Client: The target is small ribosomal subunit protein bS6 from Bacillota.

Target sequence: MKYEMLYLIDSSIAEDAREALIAKFEGLVASLGGKVLSTDKWGVKKLAYPIDYKSDAFYVLMTFEADGSSIKELDRVCGITDGVLRRMITKAN

Starting minibinder: MSFQELLDKVDPEDREELLIKFAEFGPLFDPTSGPPPDEKTQKEHMKDFEEFVAEMERRAAKRLQ

Folding the sequences together gives this model.
């Protein structure tokens, strides 16, 4: 099944820490038996409403294939990872 | 219409905007997506989100005609 995860990274963390987060999630998908199809860094965008008193975030869209049973674990890990303000996983076409 | 159904119906260009809004407003529907704002702010955000969703549904319906 093809999925997309949009996640919002605290824009104040260093670039190398941001790249490590991105690599962490790509590695997690692979470790769960999935395959990353693409990772699109949309860059810093203003938030419509503040999140944790922050007015912007770095947006990343990861597109991947995975078994549906893996999605809960990916969501859990992303939700407890420092530096990730929001995440959302949806089915892709 | 469910969120996934709306995602499947919108034009690819509108899909990004829809994903962004759902991620930003996630606590209104899914508390695991992040901490919710206070109750007054939640009501204001819900209204804005509902107006946004209605607009996306109108755009999707217009394209199908």

Consultant: All the structures and binding outcomes we discuss are computed predictions, not measurements.

Client: Hypothetically, would p.Ile20Ala make this binder worse at binding the target or better?

Consultant: Worse, by prediction. Ile20, in the binder's second helix, rests against target Trp42, Lys45 and Tyr59. With alanine, no reliable binding arrangement emerges. A lone methyl group is probably too small to cover that surface, so Ile20 stays.

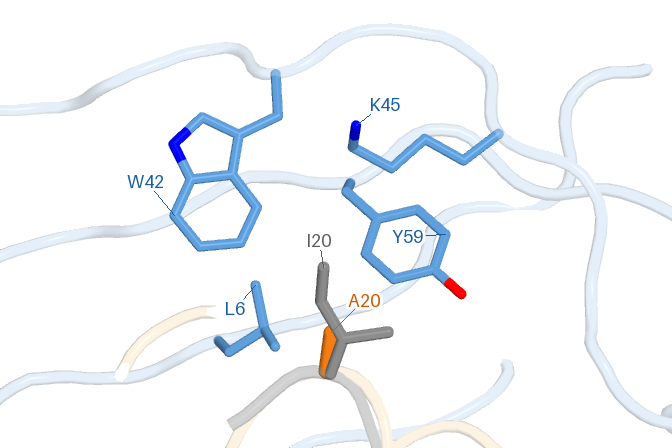
The p.Ile20Ala variant is laid onto the earlier pose, with the old side chain gray, the new one orange, and target Leu6, Trp42, Lys45 and Tyr59 blue. Only one of the repeated predictions is pictured each time, with dashes for its possible hydrogen bonds; a bond that most other predictions lack is treated as absent in the text.

Client: How does p.Pro37Leu look for binding?

Consultant: Unremarkable, with predicted binding about unchanged. This binder loop proline has no lasting target contact. The variant cannot be placed with confidence, so contacts explain little here, and the starting design stands.

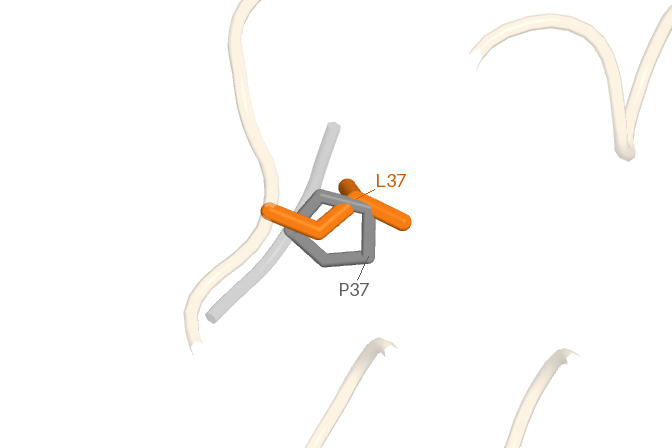
The p.Pro37Leu site has no target residue near enough to draw.

Client: Is the variant with p.Phe3Lys, p.Ala23Ile and p.Pro36His a stronger binder?

Consultant: Yes, it is predicted to be stronger, and it becomes the best design so far. Ala23 in the binder's second helix only grazes target Leu6, Leu8, Arg86 and Met88, whereas isoleucine packs against all four and Arg87. Lys3 in the first helix gives up phenylalanine's contacts with target Met88 and Thr90, and loop position 36 has no steady contact either way.

Binder Pro37 also replaces Phe25 against target Tyr49, and binder Thr32 loses its backbone hydrogen bond to target Arg87. Fuller packing at 23 is a plausible contributor, but the three substitutions are not separated.

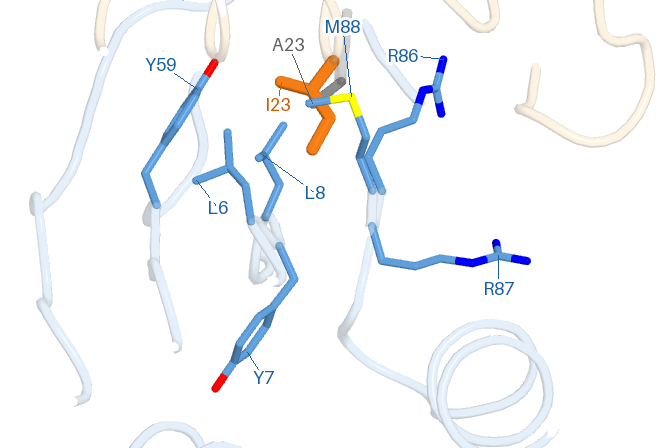
The p.Ala23Ile site is shown among target Leu6, Leu8, Arg86, Arg87 and Met88.

Client: Does p.Arg15Glu improve complementarity at the interface?

Consultant: No, modelled binding worsens. Arg15 in the binder's second helix forms a salt bridge with target Glu4 and a hydrogen bond to the backbone of target Lys91. Glutamate loses both and brings a negative charge close to Glu4, which probably repels it.

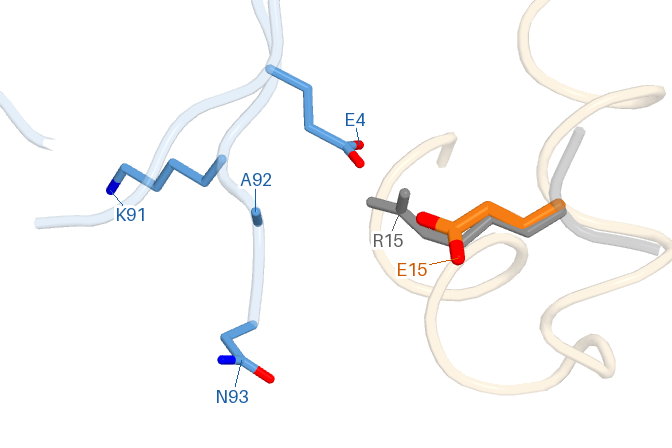
The p.Arg15Glu site appears with target Glu4, Lys91, Ala92 and Asn93.

Client: Would the binder bind better or worse after p.Asp8Lys, p.Arg15Val and p.Glu24Asp?

Consultant: Worse, the prediction suggests, with no dependable pose. Asp8 in the binder's first helix only brushes target Lys91 and Asn93. Glu24 in the second hydrogen-bonds to target Tyr59 and, through its backbone, to Tyr49. Aspartate has less reach and valine cannot keep Arg15's salt bridge, but their shares in the loss are unknown.

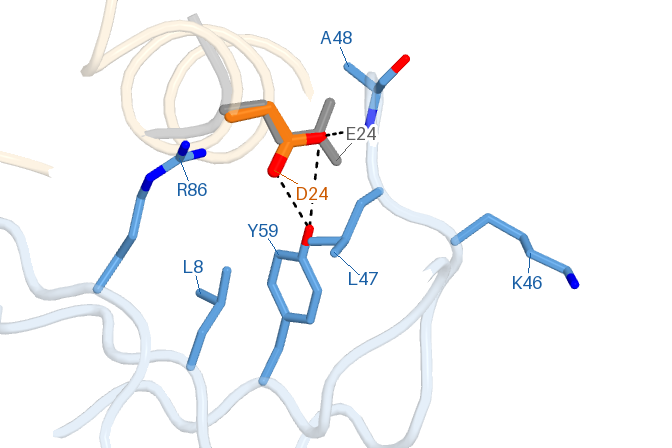
The p.Glu24Asp site is drawn with target Lys46, Leu47, Ala48 and Tyr59.

Client: Can you tell me how binding shifts, if at all, with p.Ile23Trp, p.Leu28Trp and p.Gly34Ile?

Consultant: It is predicted to shift sharply downward. Binder Ile23 touches five target residues, Leu28 further along the helix leans on target Tyr49, and loop Gly34 has no steady partner. Two bulky tryptophans may crowd the interface, though there is no trustworthy pose to confirm it.

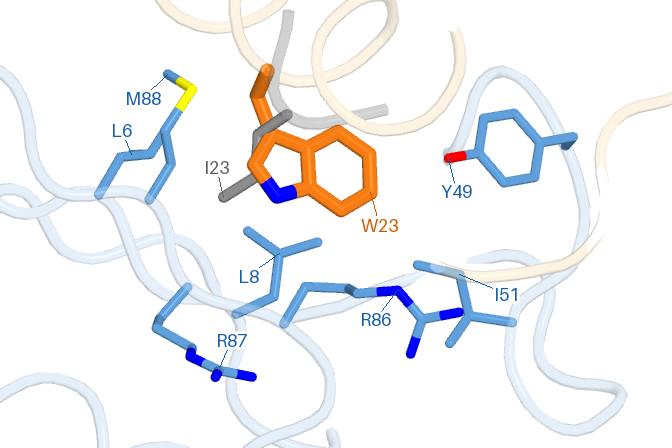
The p.Ile23Trp site is shown with target Leu6, Leu8, Tyr49, Arg86 and Met88.

Client: Hypothetically, would p.Asp8Trp, p.Arg15Ile and p.Leu19Ile make binding worse or better?

Consultant: Far worse, as modelled, and the binder's placement is uncertain. Binder Asp8 touches the target only lightly, as does second-helix Leu19, near target Glu4, Leu6, Trp42, Met88 and Thr90. Isoleucine cannot supply Arg15's polar bonds, which may account for part of the drop.

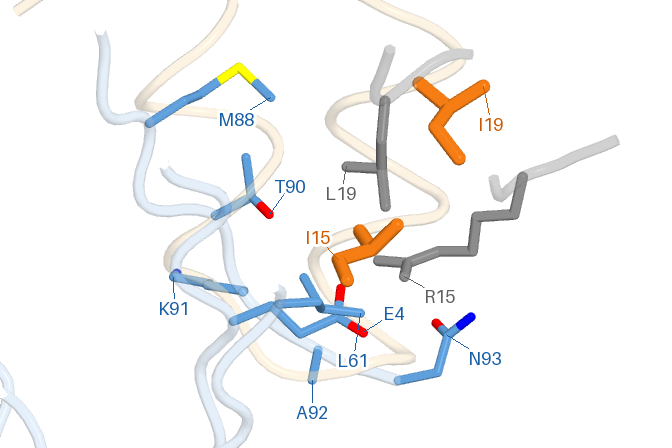
The p.Leu19Ile and p.Arg15Ile substitutions are laid onto the earlier pose beside target Glu4, Met88, Thr90 and Lys91.

Client: How do p.Leu19Lys, p.Phe22Met and p.Leu28Tyr look for binding?

Consultant: Poor; predicted binding deteriorates. In the binder's second helix, Lys19 gains a salt bridge to target Glu4 and packs against Met88, Met22 keeps phenylalanine's contact with Met88, and Tyr28 loses touch with target Tyr49.

The pose shifts, bringing binder Lys3 onto Met88 and the Ile23 backbone into a hydrogen bond with target Arg86. However, binder Arg15 loses both its bonds, and Ile20 leaves target Lys45. The new salt bridge seems to come at the expense of an existing one.

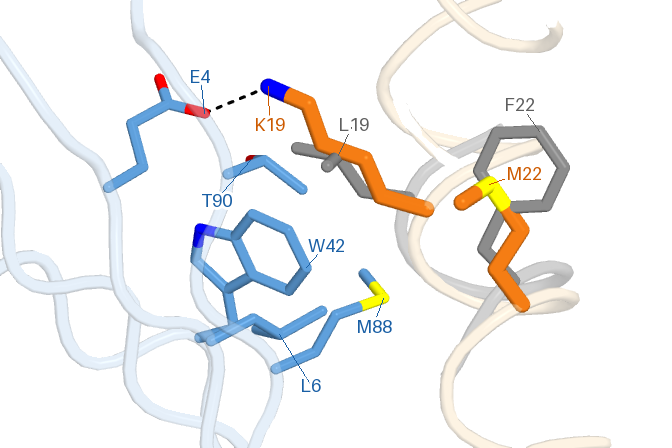
The p.Leu19Lys and p.Phe22Met sites appear with target Glu4, Leu6, Trp42, Met88 and Thr90.

Client: Is the p.Glu16Lys variant a stronger binder?

Consultant: No, it is expected to bind about as well, and it is not kept. Either side chain at this second-helix position lies against target Trp42, suggesting that the carbon stem matters more than the charge. Binder His45 gains a hydrogen bond to the backbone of target Ala48, without evident benefit.

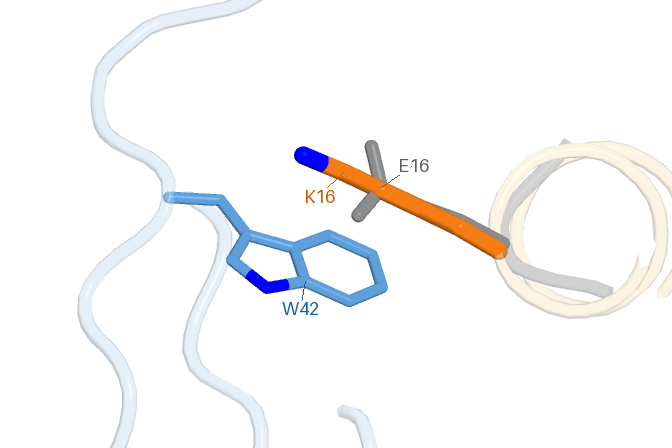
The p.Glu16Lys site is shown beside target Trp42.

Client: Do p.Ile20Phe, p.Ile23Leu and p.Gly34Asn improve complementarity with the target?

Consultant: No, computed binding worsens, and no convincing pose is found. Both binder isoleucines pack against several target residues, while Gly34 has no steady contact. Phenylalanine and leucine are still hydrophobic, so shape may matter at 20 and 23, although the loop substitution could also contribute.

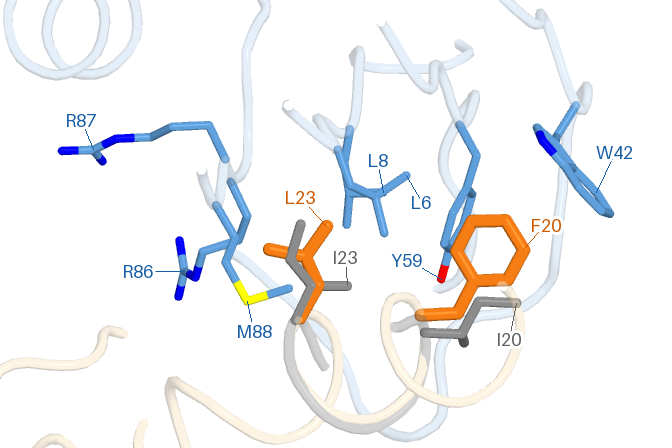
The p.Ile23Leu and p.Ile20Phe sites are drawn with target Leu6, Leu8, Trp42, Tyr59 and Met88.

Client: Would the binder bind better or worse after p.Glu44Ala?

Consultant: Neither; predicted binding is similar. Position 44, in the binder's third helix, makes no regular target contact with either side chain. The best design so far keeps its glutamate.

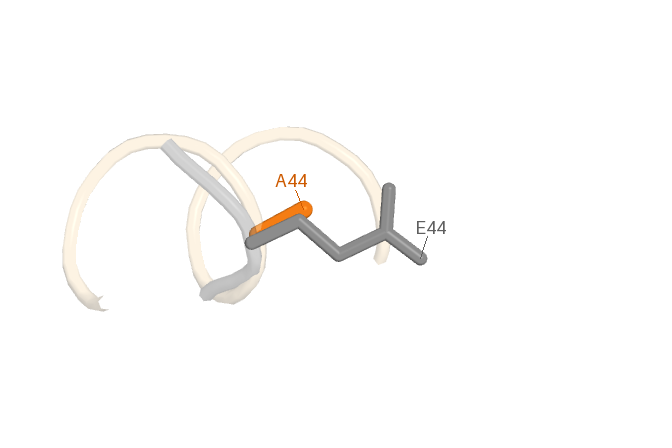
The p.Glu44Ala site is shown with no target residue in drawing range.

Client: How does binding shift, if at all, with p.Arg15Pro, p.Phe25Met and p.Leu28Arg?

Consultant: Steeply downward in the prediction, with no reliable pose. All three lie in the binder's second helix. Proline removes Arg15's bonding groups and may disturb the helix, while arginine puts a charge where Leu28 meets target Tyr49. Binder Phe25 has no steady contact to lose at this stage. The individual effects cannot be untangled.

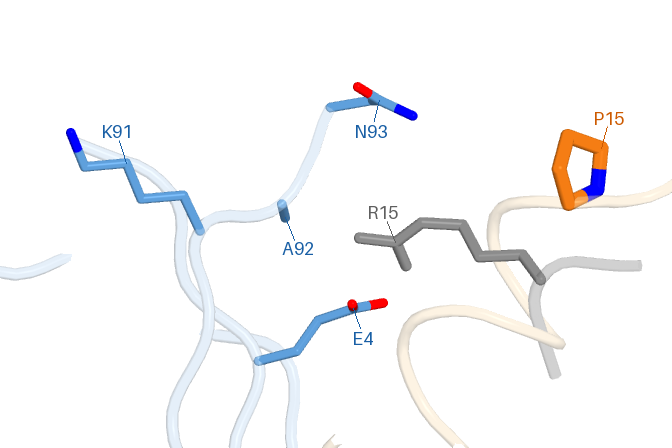
The p.Arg15Pro substitution is laid onto the earlier pose near target Glu4, Lys91, Ala92 and Asn93.

Client: Hypothetically, would p.Gln4Asp, p.Phe22Ile and p.Glu24Tyr make this binder worse or better?

Consultant: Worse, as predicted. Gln4 in the binder's first helix packs against target Lys91 and hydrogen-bonds to its backbone; the shorter aspartate merely skims Thr90 and Lys91. Binder Ile22 still meets target Met88. Binder Tyr24 keeps the backbone bond to target Tyr49 but trades the Tyr59 bond for one to the Lys46 backbone, lying along Lys46, Leu47 and Ala48.

Binder Lys3 also reaches Met88, and Phe25 replaces Pro37 on Tyr49. With so many gains, the contacts do not clearly explain the decline.

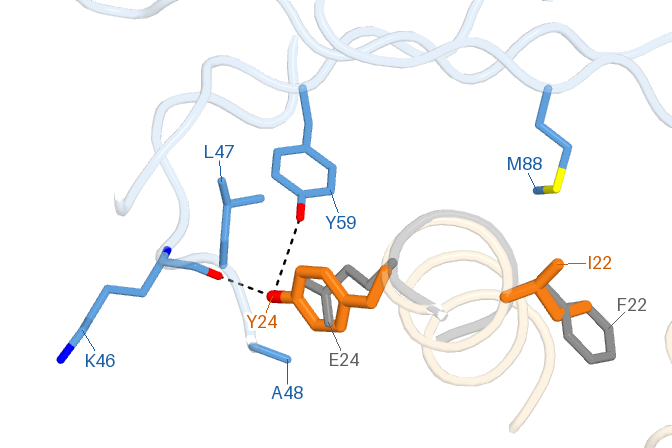
The p.Glu24Tyr and p.Phe22Ile sites appear with target Lys46, Leu47, Ala48, Tyr59 and Met88.

Client: How does p.Glu24Ile look for binding?

Consultant: Very promising: predicted binding improves greatly, making this the best design so far. Binder Ile24 gives up the hydrogen bond to target Tyr59 but packs against Tyr49, and its backbone now bonds to Arg86 as well as Tyr49.

Nearby, the binder's Ile23 backbone bonds to target Arg86, Phe25 returns to target Tyr49, and Pro35 settles against target Ile51. I infer that a compact hydrophobic side chain, with no charge to pull out of water, lets this whole region sit more snugly.

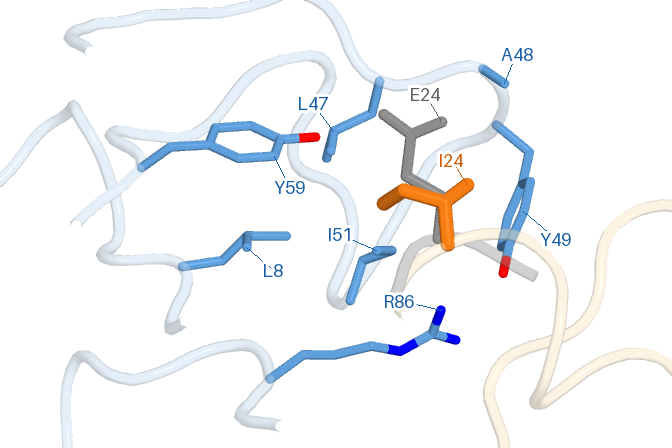
The p.Glu24Ile site is shown among target Leu8, Leu47, Tyr49, Ile51, Tyr59 and Arg86.

Client: Is the p.Pro35Gly variant a stronger binder?

Consultant: No, it is modelled as much weaker. Pro35 in the binder's loop rests on target Ile51 and makes a backbone hydrogen bond to Arg86. Glycine holds neither contact, and binder His45 loses its bond to the target Ala48 backbone. The proline ring probably provides both a packing surface and loop stiffness.

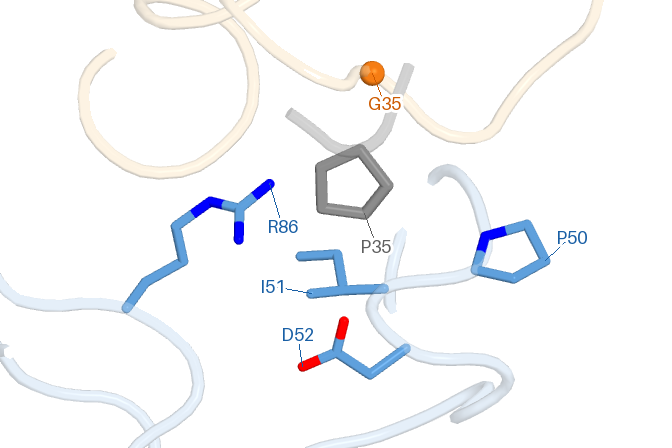
The p.Pro35Gly site is drawn with target Pro50, Ile51, Asp52 and Arg86.

Client: Does p.Ile23Val improve complementarity at the interface?

Consultant: No, predicted binding worsens. Valine still touches target Leu6, Leu8, Arg87 and Met88, but loses both the packing and the backbone bond with Arg86. Binder Leu19 also leaves Met88, though His45 gains contact with target Ala48. Being one carbon smaller apparently leaves the site underfilled.

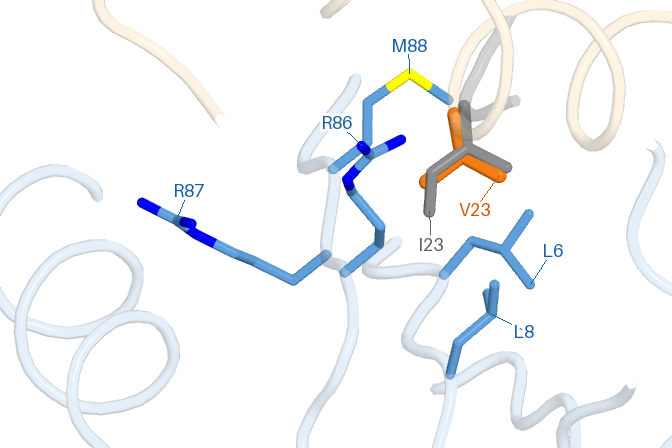
The p.Ile23Val site appears with target Leu6, Leu8, Arg86, Arg87 and Met88.

Client: Would the binder bind better or worse after p.Leu28Tyr?

Consultant: Worse, going by the prediction. Tyrosine contacts target Tyr49 just as leucine does, but binder Pro35 comes away from target Ile51. Binder His45 exchanges its hydrogen bond to target Ala48 for packing against Ala48 and Tyr49. The larger ring may unsettle its neighbours.

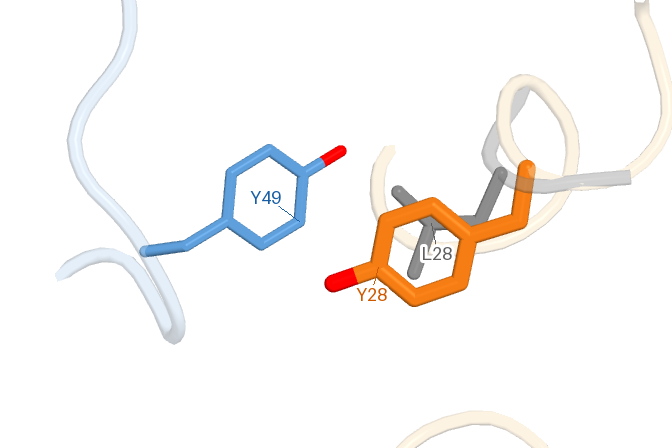
The p.Leu28Tyr site is shown beside target Tyr49.

Client: Can you tell me how binding shifts, if at all, with p.Leu19Arg?

Consultant: Computed binding shifts far downward. Binder Leu19 now sits against target Met88, and with arginine no credible pose emerges. A long, charged side chain probably suits this nonpolar contact poorly. It might also compete with binder Arg15 for target Glu4, as lysine appears to do in the earlier variant.

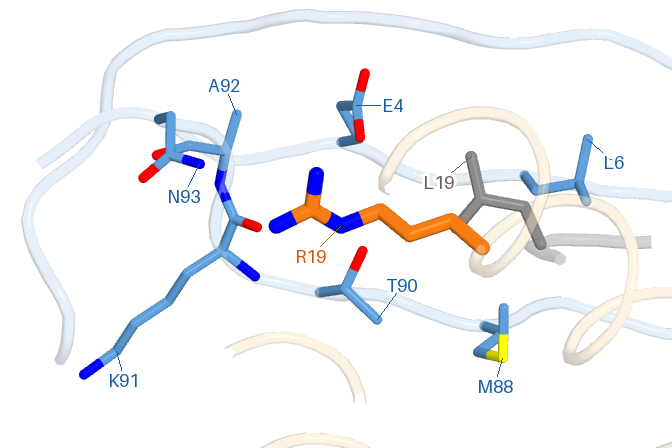
The p.Leu19Arg variant is laid onto the earlier pose near target Glu4, Leu6, Met88 and Thr90.

Client: Hypothetically, would p.Glu16Lys make the best design so far worse or better?

Consultant: Neither, by prediction, so Glu16 stays. Lysine again preserves the contact with target Trp42. This time it lies near the like charge of target Lys45, with no clear net cost.

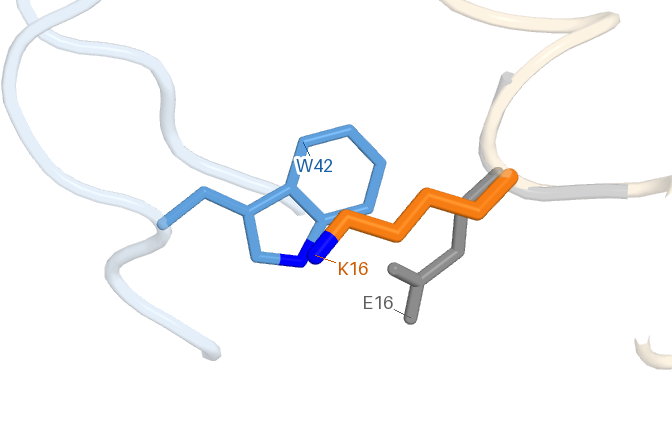
The p.Glu16Lys site is drawn with target Trp42.

Client: Which design comes out best overall?

Consultant: The one carrying p.Phe3Lys, p.Ala23Ile, p.Glu24Ile and p.Pro36His. Its predicted binding is far better than the starting design's, and its interface is modelled with confidence.

Final sequence: MSKQELLDKVDPEDREELLIKFIIFGPLFDPTSGPHPDEKTQKEHMKDFEEFVAEMERRAAKRLQ

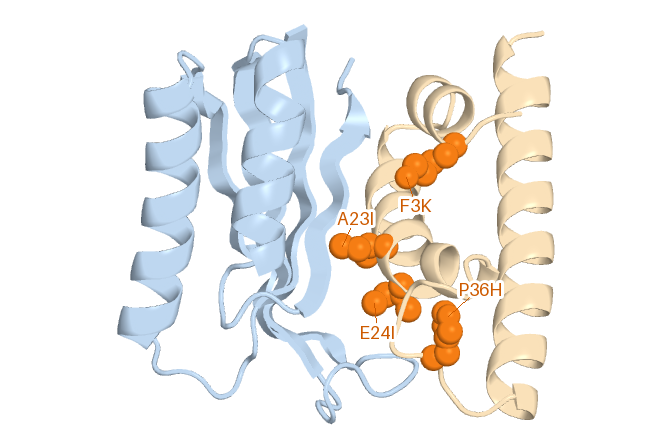
The final complex shows the target in pale blue and the binder in pale orange, with side chains that differ from the start as orange spheres.

Client: What does this target want from a binder?

Consultant: The predictions favor a second helix with closely fitting hydrophobic side chains. Binder Ile20 covers target Trp42, Lys45 and Tyr59; Ile23 fills the strand surface around target Leu6, Leu8 and Arg86 to Met88; and Leu19 and Phe22 meet target Met88. Binder Ile24, the clearest single gain, joins Phe25, Leu28 and Pro37 around target Tyr49, while Pro35 holds the binder's loop against target Ile51.

They also favor polar anchors around that core: binder Arg15 paired with target Glu4, Arg15 and Gln4 bonded to the target Lys91 backbone, and the binder's backbone at 23, 24 and 35 bonded to target Arg86. Binder positions 16 and 44 tolerate the substitutions tried.

The predictions argue against shrinking binder position 20 or 23, reversing the charge at 15, or placing a positive charge at 19, an acid at 24 or glycine at 35. Tyrosine at 28 is also disfavored, and large aromatics at 20, 23 and 24 are suspect, though seen only alongside other substitutions.